# A helical minibinder for the RNA-binding protein YhbY

The binder covered a surface of YhbY, an RNA-binding protein from the Terrabacteria group, where a β-strand ran between the N-terminal helix and a helix from later in the chain. This surface offered nonpolar side chains, exposed backbone groups and several positively charged residues.

Target sequence: MLTKKEMRYLRGLSNKLKAQYQLGKNEITDSFLSLLEKALVAKELIKVHVLQSVDKEVTSLALDVASRLNATVVETKGKTFTLYRQNVKEPKIKFPR

Starting binder sequence: GRRAAIDTVLAKEFEYLREGVPPGYHGILVGAVKEIVRKLRNAKSAAEVEDIFRILMVQLQNLKFLMDAKKEELAEAAHN

Here is the predicted structure of the unmutated complex.
């Protein structure tokens, strides 16, 4: 479980991220989850943009996606949400002391 | 064992939710509950029910985290 300090660090990193993944009107499909799964394995921290055509609340979508990927929601901001999941075998993000 | 640990986590998450819901989160909480109910109504196997339960656990933990962050934001704004 992430500490408050670790979460604050991840939010700082999230502010610098570009939203490289888009959630469209087909919403949460298996192919989209597979894409994000691979992205989390490679990068650990990813930002998703929810297209304006999607009628659901961004936070509700973030909670749904994160639960399916066993990931943490780092933050929601406007039409974006940021996910984190540690790659236990090959950790990428190093938390400050 | 594992069931007991899960029940303990659920009890903590429900206790947090009873302490108040920050502005903007009531609809999100209601929506999450409605979605879980809908999934349970549509579940066709014991395996699906177990998956829904695990999803619920992760959702509650993430929701608590986001609500804590929101409460801190509102407390900071009110103090300024």
């Amino acid at each position: 479980m992430l500490t408050k300090k670790e979460m604050r660090y991840l939010r700082g990193l999230s502010n610098k991220l570009k939203a490289q993944y888009q959630l469209g009107k087909n919403e949460i499909t298996d192919s989209f989850l597979s894409l994000l799964e691979k992205a989390l394995v490679a990068k650990e921290l990813i930002k998703v943009h929810v297209l304006q055509s999607v009628d659901k609340e961004v936070t509700s979508l973030a909670l749904d996606v994160a639960s399916r990927l066993n990931a943490t929601v780092v933050e929601t901001k406007g039409k974006t949400f940021t996910l984190y999941r540690q790659n236990v075998k090959e950790p990428k993000i190093k938390f400050p002391r | 064992g594992r069931r007991a640990a899960i029940d303990t986590v659920l009890a903590k998450e429900f206790e947090y939710l009873r302490e108040g819901v920050p502005p903007g989160y009531h609809g999100i909480l209601v929506g999450a509950v409605k979605e879980i109910v809908r999934k349970l109504r549509n579940a066709k196997s014991a395996a699906e029910v177990e998956d829904i339960f695990r999803i619920l656990m992760v959702q509650l933990q993430n929701l608590k985290f986001l609500m804590d962050a929101k409460k801190e934001e509102l407390a900071e704004a009110a103090h300024n």

The structures and outcomes reported here were computed with a structural model, so they are plausible predictions that no experiment has checked.

The 80-residue starting design met the target mainly through helix 3. Binder residues Ile55, Val58, Gln59 and Leu63 lay along the later target helix, around its Leu63 and Ser67. Binder Asn62 and Leu66 faced the strand, and binder Phe65 reached target Met7. From helix 2, binder Ile28 touched target Thr59. Each step made one edit to the best design so far and was ranked against it.

## The periphery of helix 2

The first step, p.Lys39Glu, left the modelled interaction about as strong as before. Binder Lys39, on helix 2, had no persistent partner on the target. With its charge reversed, the binder could not be placed reliably, so no contacts could be assigned to the glutamate. The similar ranking was consistent with a position outside the interface, and the edit was not kept.

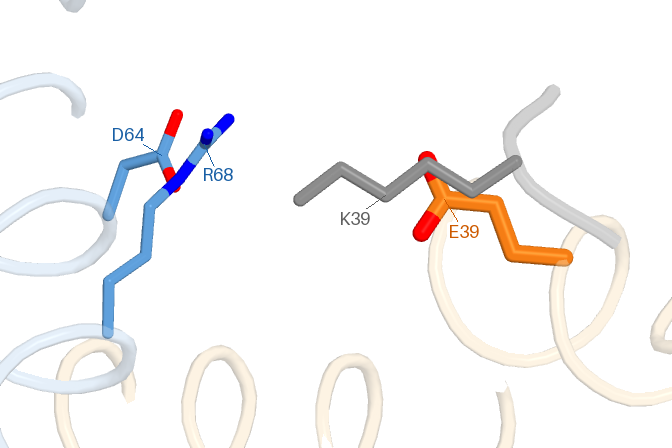
The p.Lys39Glu variant is laid onto the earlier design's pose, with the old side chain in gray, the new one in orange and target Asp64 and Arg68 in blue. Each close-up shows one of several predicted models, with close polar atoms joined by dashes; the text goes by what most predictions agree on, which may be fewer bonds.

## The middle of helix 3

With p.Leu66Ser, the design was about as likely to bind, by the model. Binder Leu66 had rested against target Val73, whereas the small, polar serine met target Leu63 in a shifted pose. Binder Tyr25 also reached target Leu63, binder Val58 reached target Ala71, and binder Gln61 formed a hydrogen bond to the backbone of target Leu2. Binder Asn62 lost its packing against target Val73. These gains and losses may have cancelled, and the starting design remained the best design so far.

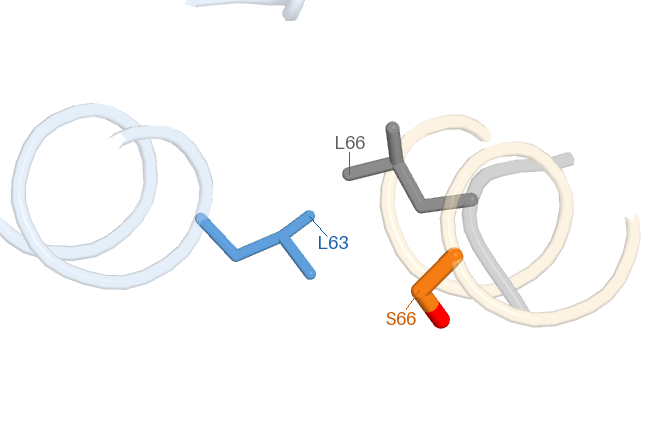
The site of p.Leu66Ser is shown with target Leu63, with the old binder laid onto the new pose.

The edit p.Leu63Val made no appreciable difference to the predicted strength of the interaction. Binder Leu63 had packed against the target's own Leu63, which the shorter valine only grazed. Meanwhile, binder Gln59 and Gln61 gained hydrogen bonds to the backbone of target Ser67 and Leu2, respectively, possibly making up for the reduced nonpolar contact. Leucine was retained.

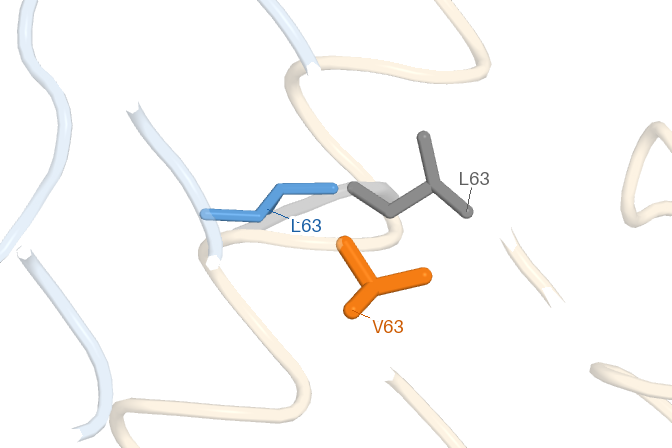
The binder edit p.Leu63Val is shown beside the target's Leu63.

The next step, p.Asn62Gly, weakened the modelled interaction. Binder Asn62 had formed hydrogen bonds to the backbone of target Ala71 and Val73 while fitting against Thr72 and Val73. An asparagine amide can both donate and accept hydrogen bonds, which suits the exposed edge of a strand. Glycine has no side chain to do this and also tends to destabilize helices. The variant had no well-defined position on the target and was set aside.

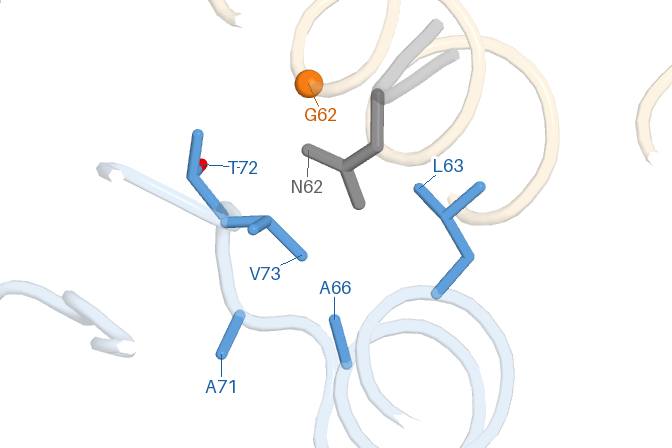
A close-up of p.Asn62Gly includes target Leu63, Ala66, Ala71, Thr72 and Val73.

At the same position, p.Asn62Phe made the design less likely to bind, by the model. Phenylalanine supplied ample surface for packing, but its ring could not reproduce the amide's hydrogen bonds to the target backbone. The binder's placement was again uncertain, which suggested that filling the space was not enough.

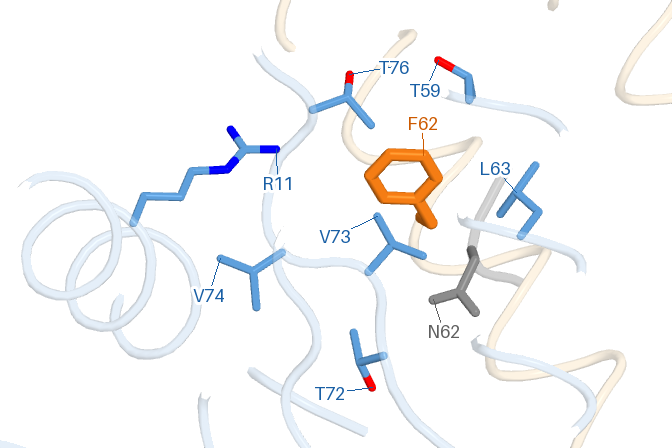
The edit p.Asn62Phe is shown among target residues including Arg11, Leu63, Thr72 and Val73.

The edit p.Asn62Leu also gave a weaker modelled interaction. Leucine is close to asparagine in size and branching but is nonpolar, and it yielded no dependable binding arrangement. This comparison pointed to the loss of the polar amide, more than to a change in bulk, as the probable cause.

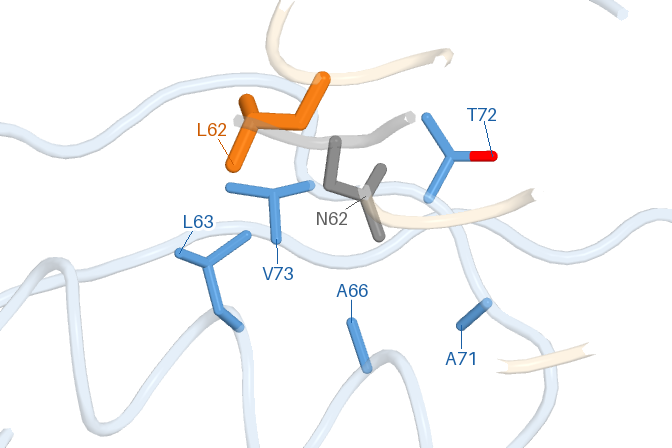
Target Leu63, Ala66, Ala71, Thr72 and Val73 are drawn around p.Asn62Leu.

After p.Asn62Tyr, the model again rated binding as less likely. Tyrosine can form hydrogen bonds, but its hydroxyl sits at the far end of a rigid ring, probably too far out to serve the backbone groups that asparagine had reached. No trustworthy pose emerged, and binder Asn62 stayed in place.

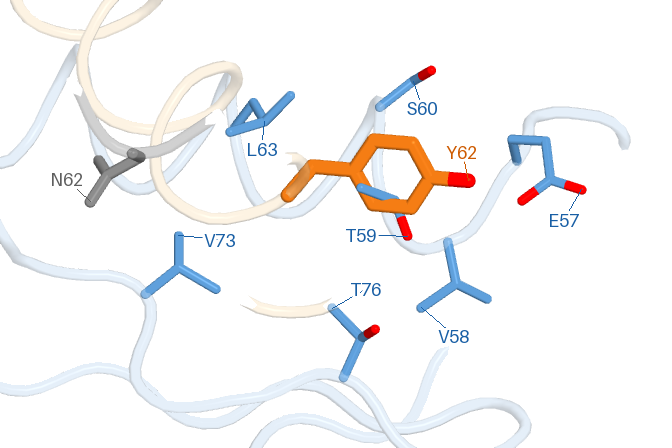
The p.Asn62Tyr variant is laid onto the earlier design's pose, near target residues including Thr59, Leu63, Val73 and Thr76.

## Contacts with the target's N-terminus and strand

With p.Phe65Leu, the modelled interaction became much stronger. Binder Phe65, on helix 3, had lain against Met7 of the target's N-terminal helix, and leucine kept the same partner. The contacts alone therefore did not explain the size of the change. One possibility was that the smaller aliphatic side chain fitted beside the methionine more easily than a rigid ring, letting the helix settle. The edit was carried forward, and this variant became the best design so far.

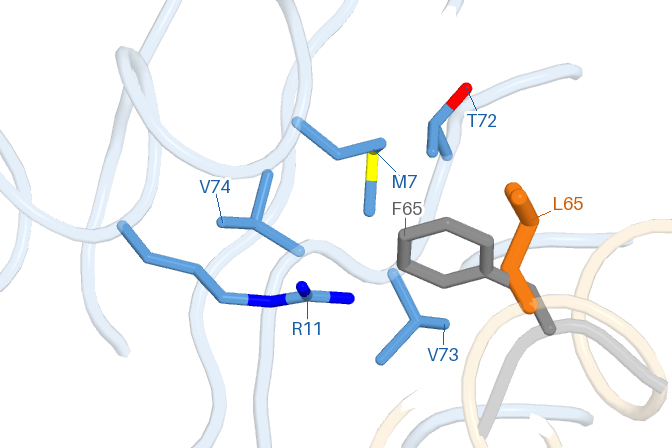
A close-up of p.Phe65Leu shows target Met7, Arg11, Thr72, Val73 and Val74.

Adding p.Gln61Lys left the predicted likelihood of binding essentially unchanged. In the Leu65 design, binder Gln61 touched target Met1, while the lysine that replaced it found no lasting partner. Chain ends are often mobile, and this contact appeared to contribute little. The edit was not adopted.

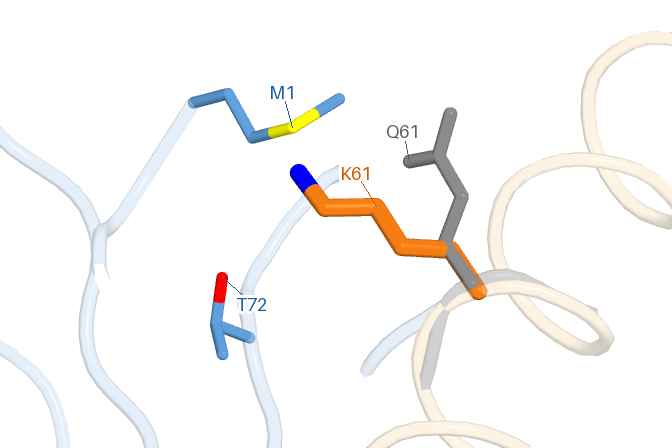
The edit p.Gln61Lys is shown with target Met1 and Thr72.

When p.Asn62Leu was made in the Leu65 design, the variant was far less likely to bind, by the model. Binder Asn62 had still been hydrogen-bonded to the backbone of target Ala71 and Val73, and without it the model could not settle on a placement. Leucine at binder position 65 evidently did not relieve the need for the amide at the strand edge.

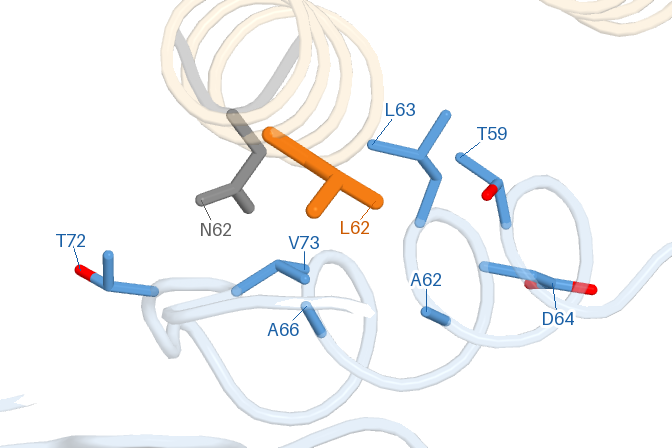
The p.Asn62Leu variant is laid onto the earlier design's pose, with target Leu63, Ala66, Thr72 and Val73 among the residues drawn.

## Flanking positions and nonpolar contacts on helices 2 and 3

On helix 2, p.Ile28Gln made the modelled interaction weaker. Binder Ile28 had leaned on target Glu57 and Thr59. Glutamine kept the Thr59 contact and exchanged the packing against Glu57 for a hydrogen bond. A hydrogen bond at the rim of an interface competes with water, so it may have been worth less than the fit of the branched, nonpolar isoleucine, which was retained.

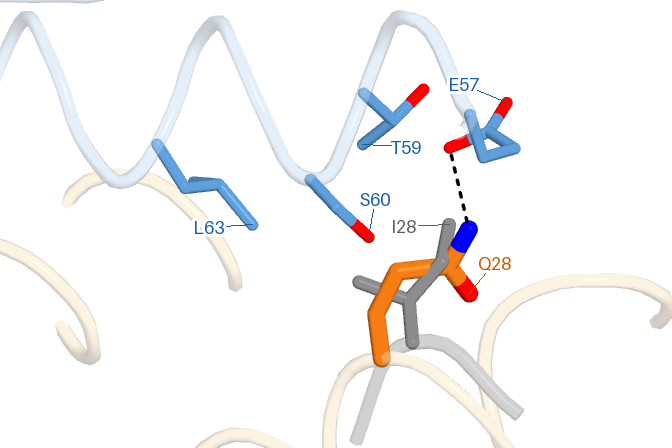
Target Glu57, Thr59, Ser60 and Leu63 are drawn around p.Ile28Gln.

Farther along helix 3, p.Ala69Tyr produced a design that the model found neither more nor less likely to bind. Binder Ala69 had only brushed target Arg11, whereas tyrosine lay against both Arg11 and Glu75. An aromatic ring can cover the long side chains of charged residues, but the cost of restricting them or displacing their water may have offset the added contact. The best design so far kept its alanine.

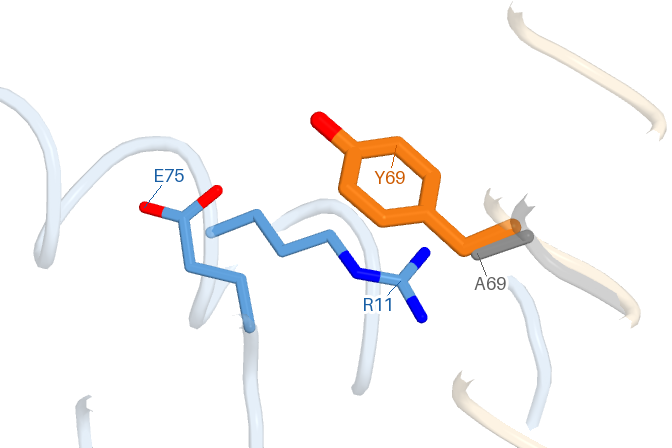
The edit p.Ala69Tyr is shown with target Arg11 and Glu75.

The edit p.Leu63Val, now made alongside Leu65, weakened the modelled interaction greatly. Binder Leu63 had been in contact with target Leu63, and with valine there the binder no longer took up a reliable position. The same edit had been tolerated in the starting design, which differed only at position 65. A better-seated helix may have depended more on the reach of leucine, while the starting design had room to compensate, although the contacts did not establish this.

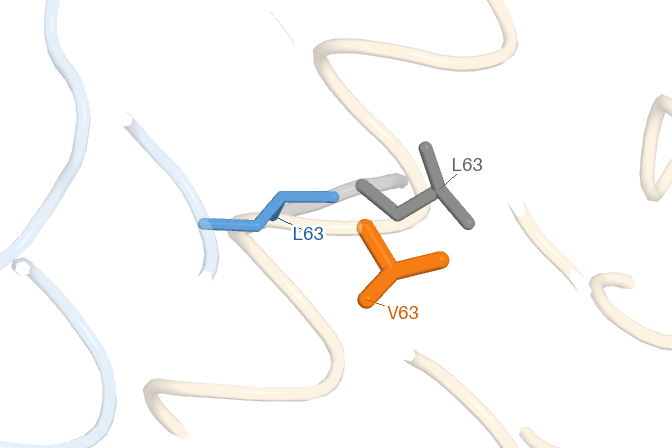
A close-up shows the binder edit p.Leu63Val together with target Leu63.

Following p.Arg38Lys, the modelled interaction held steady. Neither arginine nor lysine at this helix 2 position made a sustained contact with the target, and the positive charge was preserved. A conservative exchange away from the interface would be expected to matter little, and it was not carried forward.

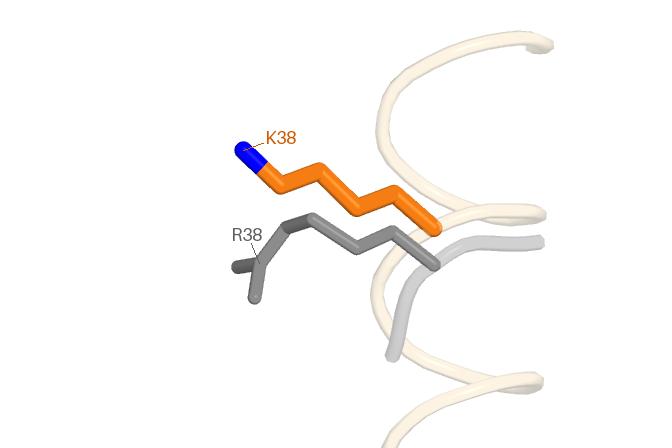
The site of p.Arg38Lys is shown, with no target residue near enough to be drawn.

With p.Ala69Asp, binding became much less likely, by the model. Aspartate turned the alanine's marginal contact with target Arg11 into a salt bridge. Elsewhere, binder Leu66 gained a contact with target Leu63, and binder Ile28 lost its contact with target Glu57. These changes did not readily account for so large a drop. Since tyrosine had been tolerated, size was an unlikely cause. The cost of partly burying a charge, repulsion from target Glu75 or the poor helix propensity of aspartate could have outweighed the salt bridge.

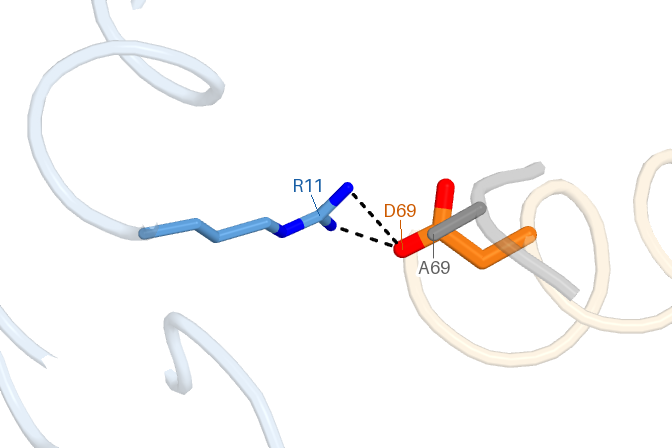
The edit p.Ala69Asp is shown beside target Arg11.

The step that introduced p.Leu66Arg gave a far weaker modelled interaction. Binder Leu66 had covered target Val73, and the arginine variant could not be positioned with any certainty. Serine had been tolerated here, albeit in the starting design, so the loss of leucine was not necessarily the whole explanation. A long, charged side chain was probably hard to accommodate against this nonpolar patch. The Leu65 design remained the best design so far.

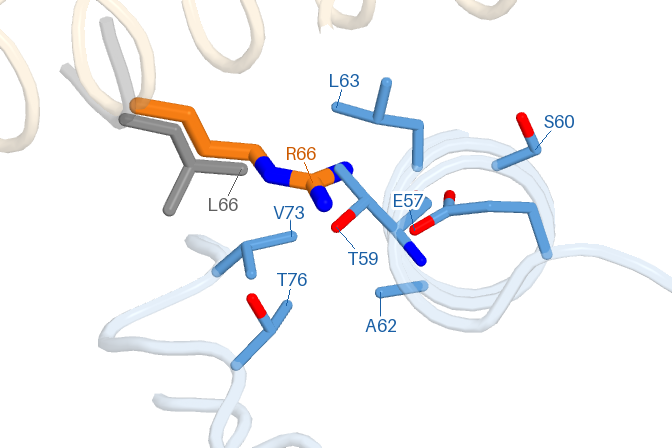
The p.Leu66Arg variant is laid onto the earlier design's pose, near target residues including Thr59, Leu63, Val73 and Thr76.

## The rim beside target Ser67

The edit p.Val58Asp made the design more likely to bind, by the model. Binder Val58, on helix 3, had sat against target Ser67, whereas aspartate had no consistent target partner. Binder Gln59 gave up its own packing against target Ser67 and gained a hydrogen bond to the backbone of target Leu63. Binder Asn62 lost its hydrogen bond to target Ala71, kept the one to Val73 and came into contact with target Leu63. Binder Asp68 also reached target Lys4. The benefit therefore seemed indirect, perhaps arising from a small adjustment in how helix 3 lay on the surface. The edit was kept.

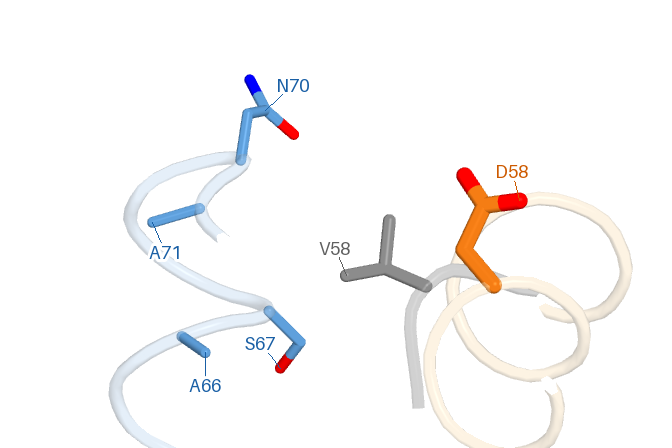
A close-up of p.Val58Asp shows target Ala66, Ser67, Asn70 and Ala71.

## The interface as a whole

The best design overall carried p.Val58Asp + p.Phe65Leu. By the model, it was far more likely to bind than the starting design, and its interface was predicted with confidence.

Final binder sequence: GRRAAIDTVLAKEFEYLREGVPPGYHGILVGAVKEIVRKLRNAKSAAEVEDIFRILMDQLQNLKLLMDAKKEELAEAAHN

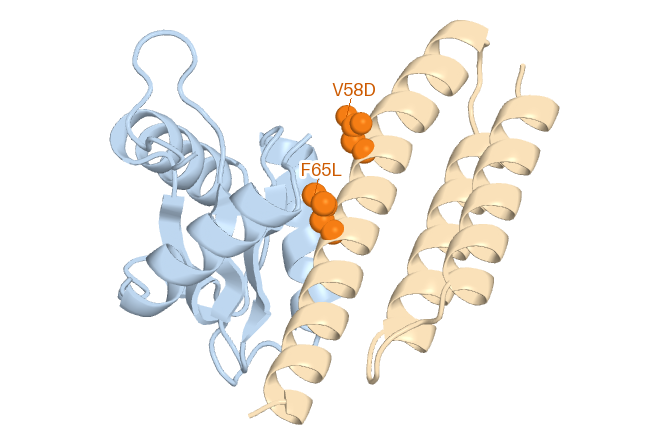
The whole final complex is shown with the target in pale blue, the binder in pale orange and the side chains that differ from the start as orange spheres.

The predictions favored a helix that presented a short polar side chain to the target's strand edge and surrounded it with aliphatic residues. Binder Asn62 filled the polar role through its hydrogen bond to the backbone of target Val73, and it outranked glycine, leucine, phenylalanine and tyrosine. Leucine was strongly preferred to phenylalanine at binder position 65, against target Met7. With that leucine present, the model also favored binder Leu63 against target Leu63, binder Leu66 against target Val73, and binder Ile28 against target Glu57 and Thr59.

At the rim, aspartate was preferred to valine at binder position 58, and binder Gln59 bonded to the backbone of the later target helix. Binder Glu72 and Glu73 formed salt bridges with target Arg8 and Arg11, respectively, although no edit tested these or Gln59. Binder positions 38, 39 and 61 were indifferent to the replacements tried, and position 69 accepted alanine or tyrosine. The predictions argued against removing the amide at binder position 62, shortening the leucine at 63 once Leu65 was present, and placing glutamine at 28, arginine at 66 or aspartate at 69, even where the replacement offered a new hydrogen bond or salt bridge.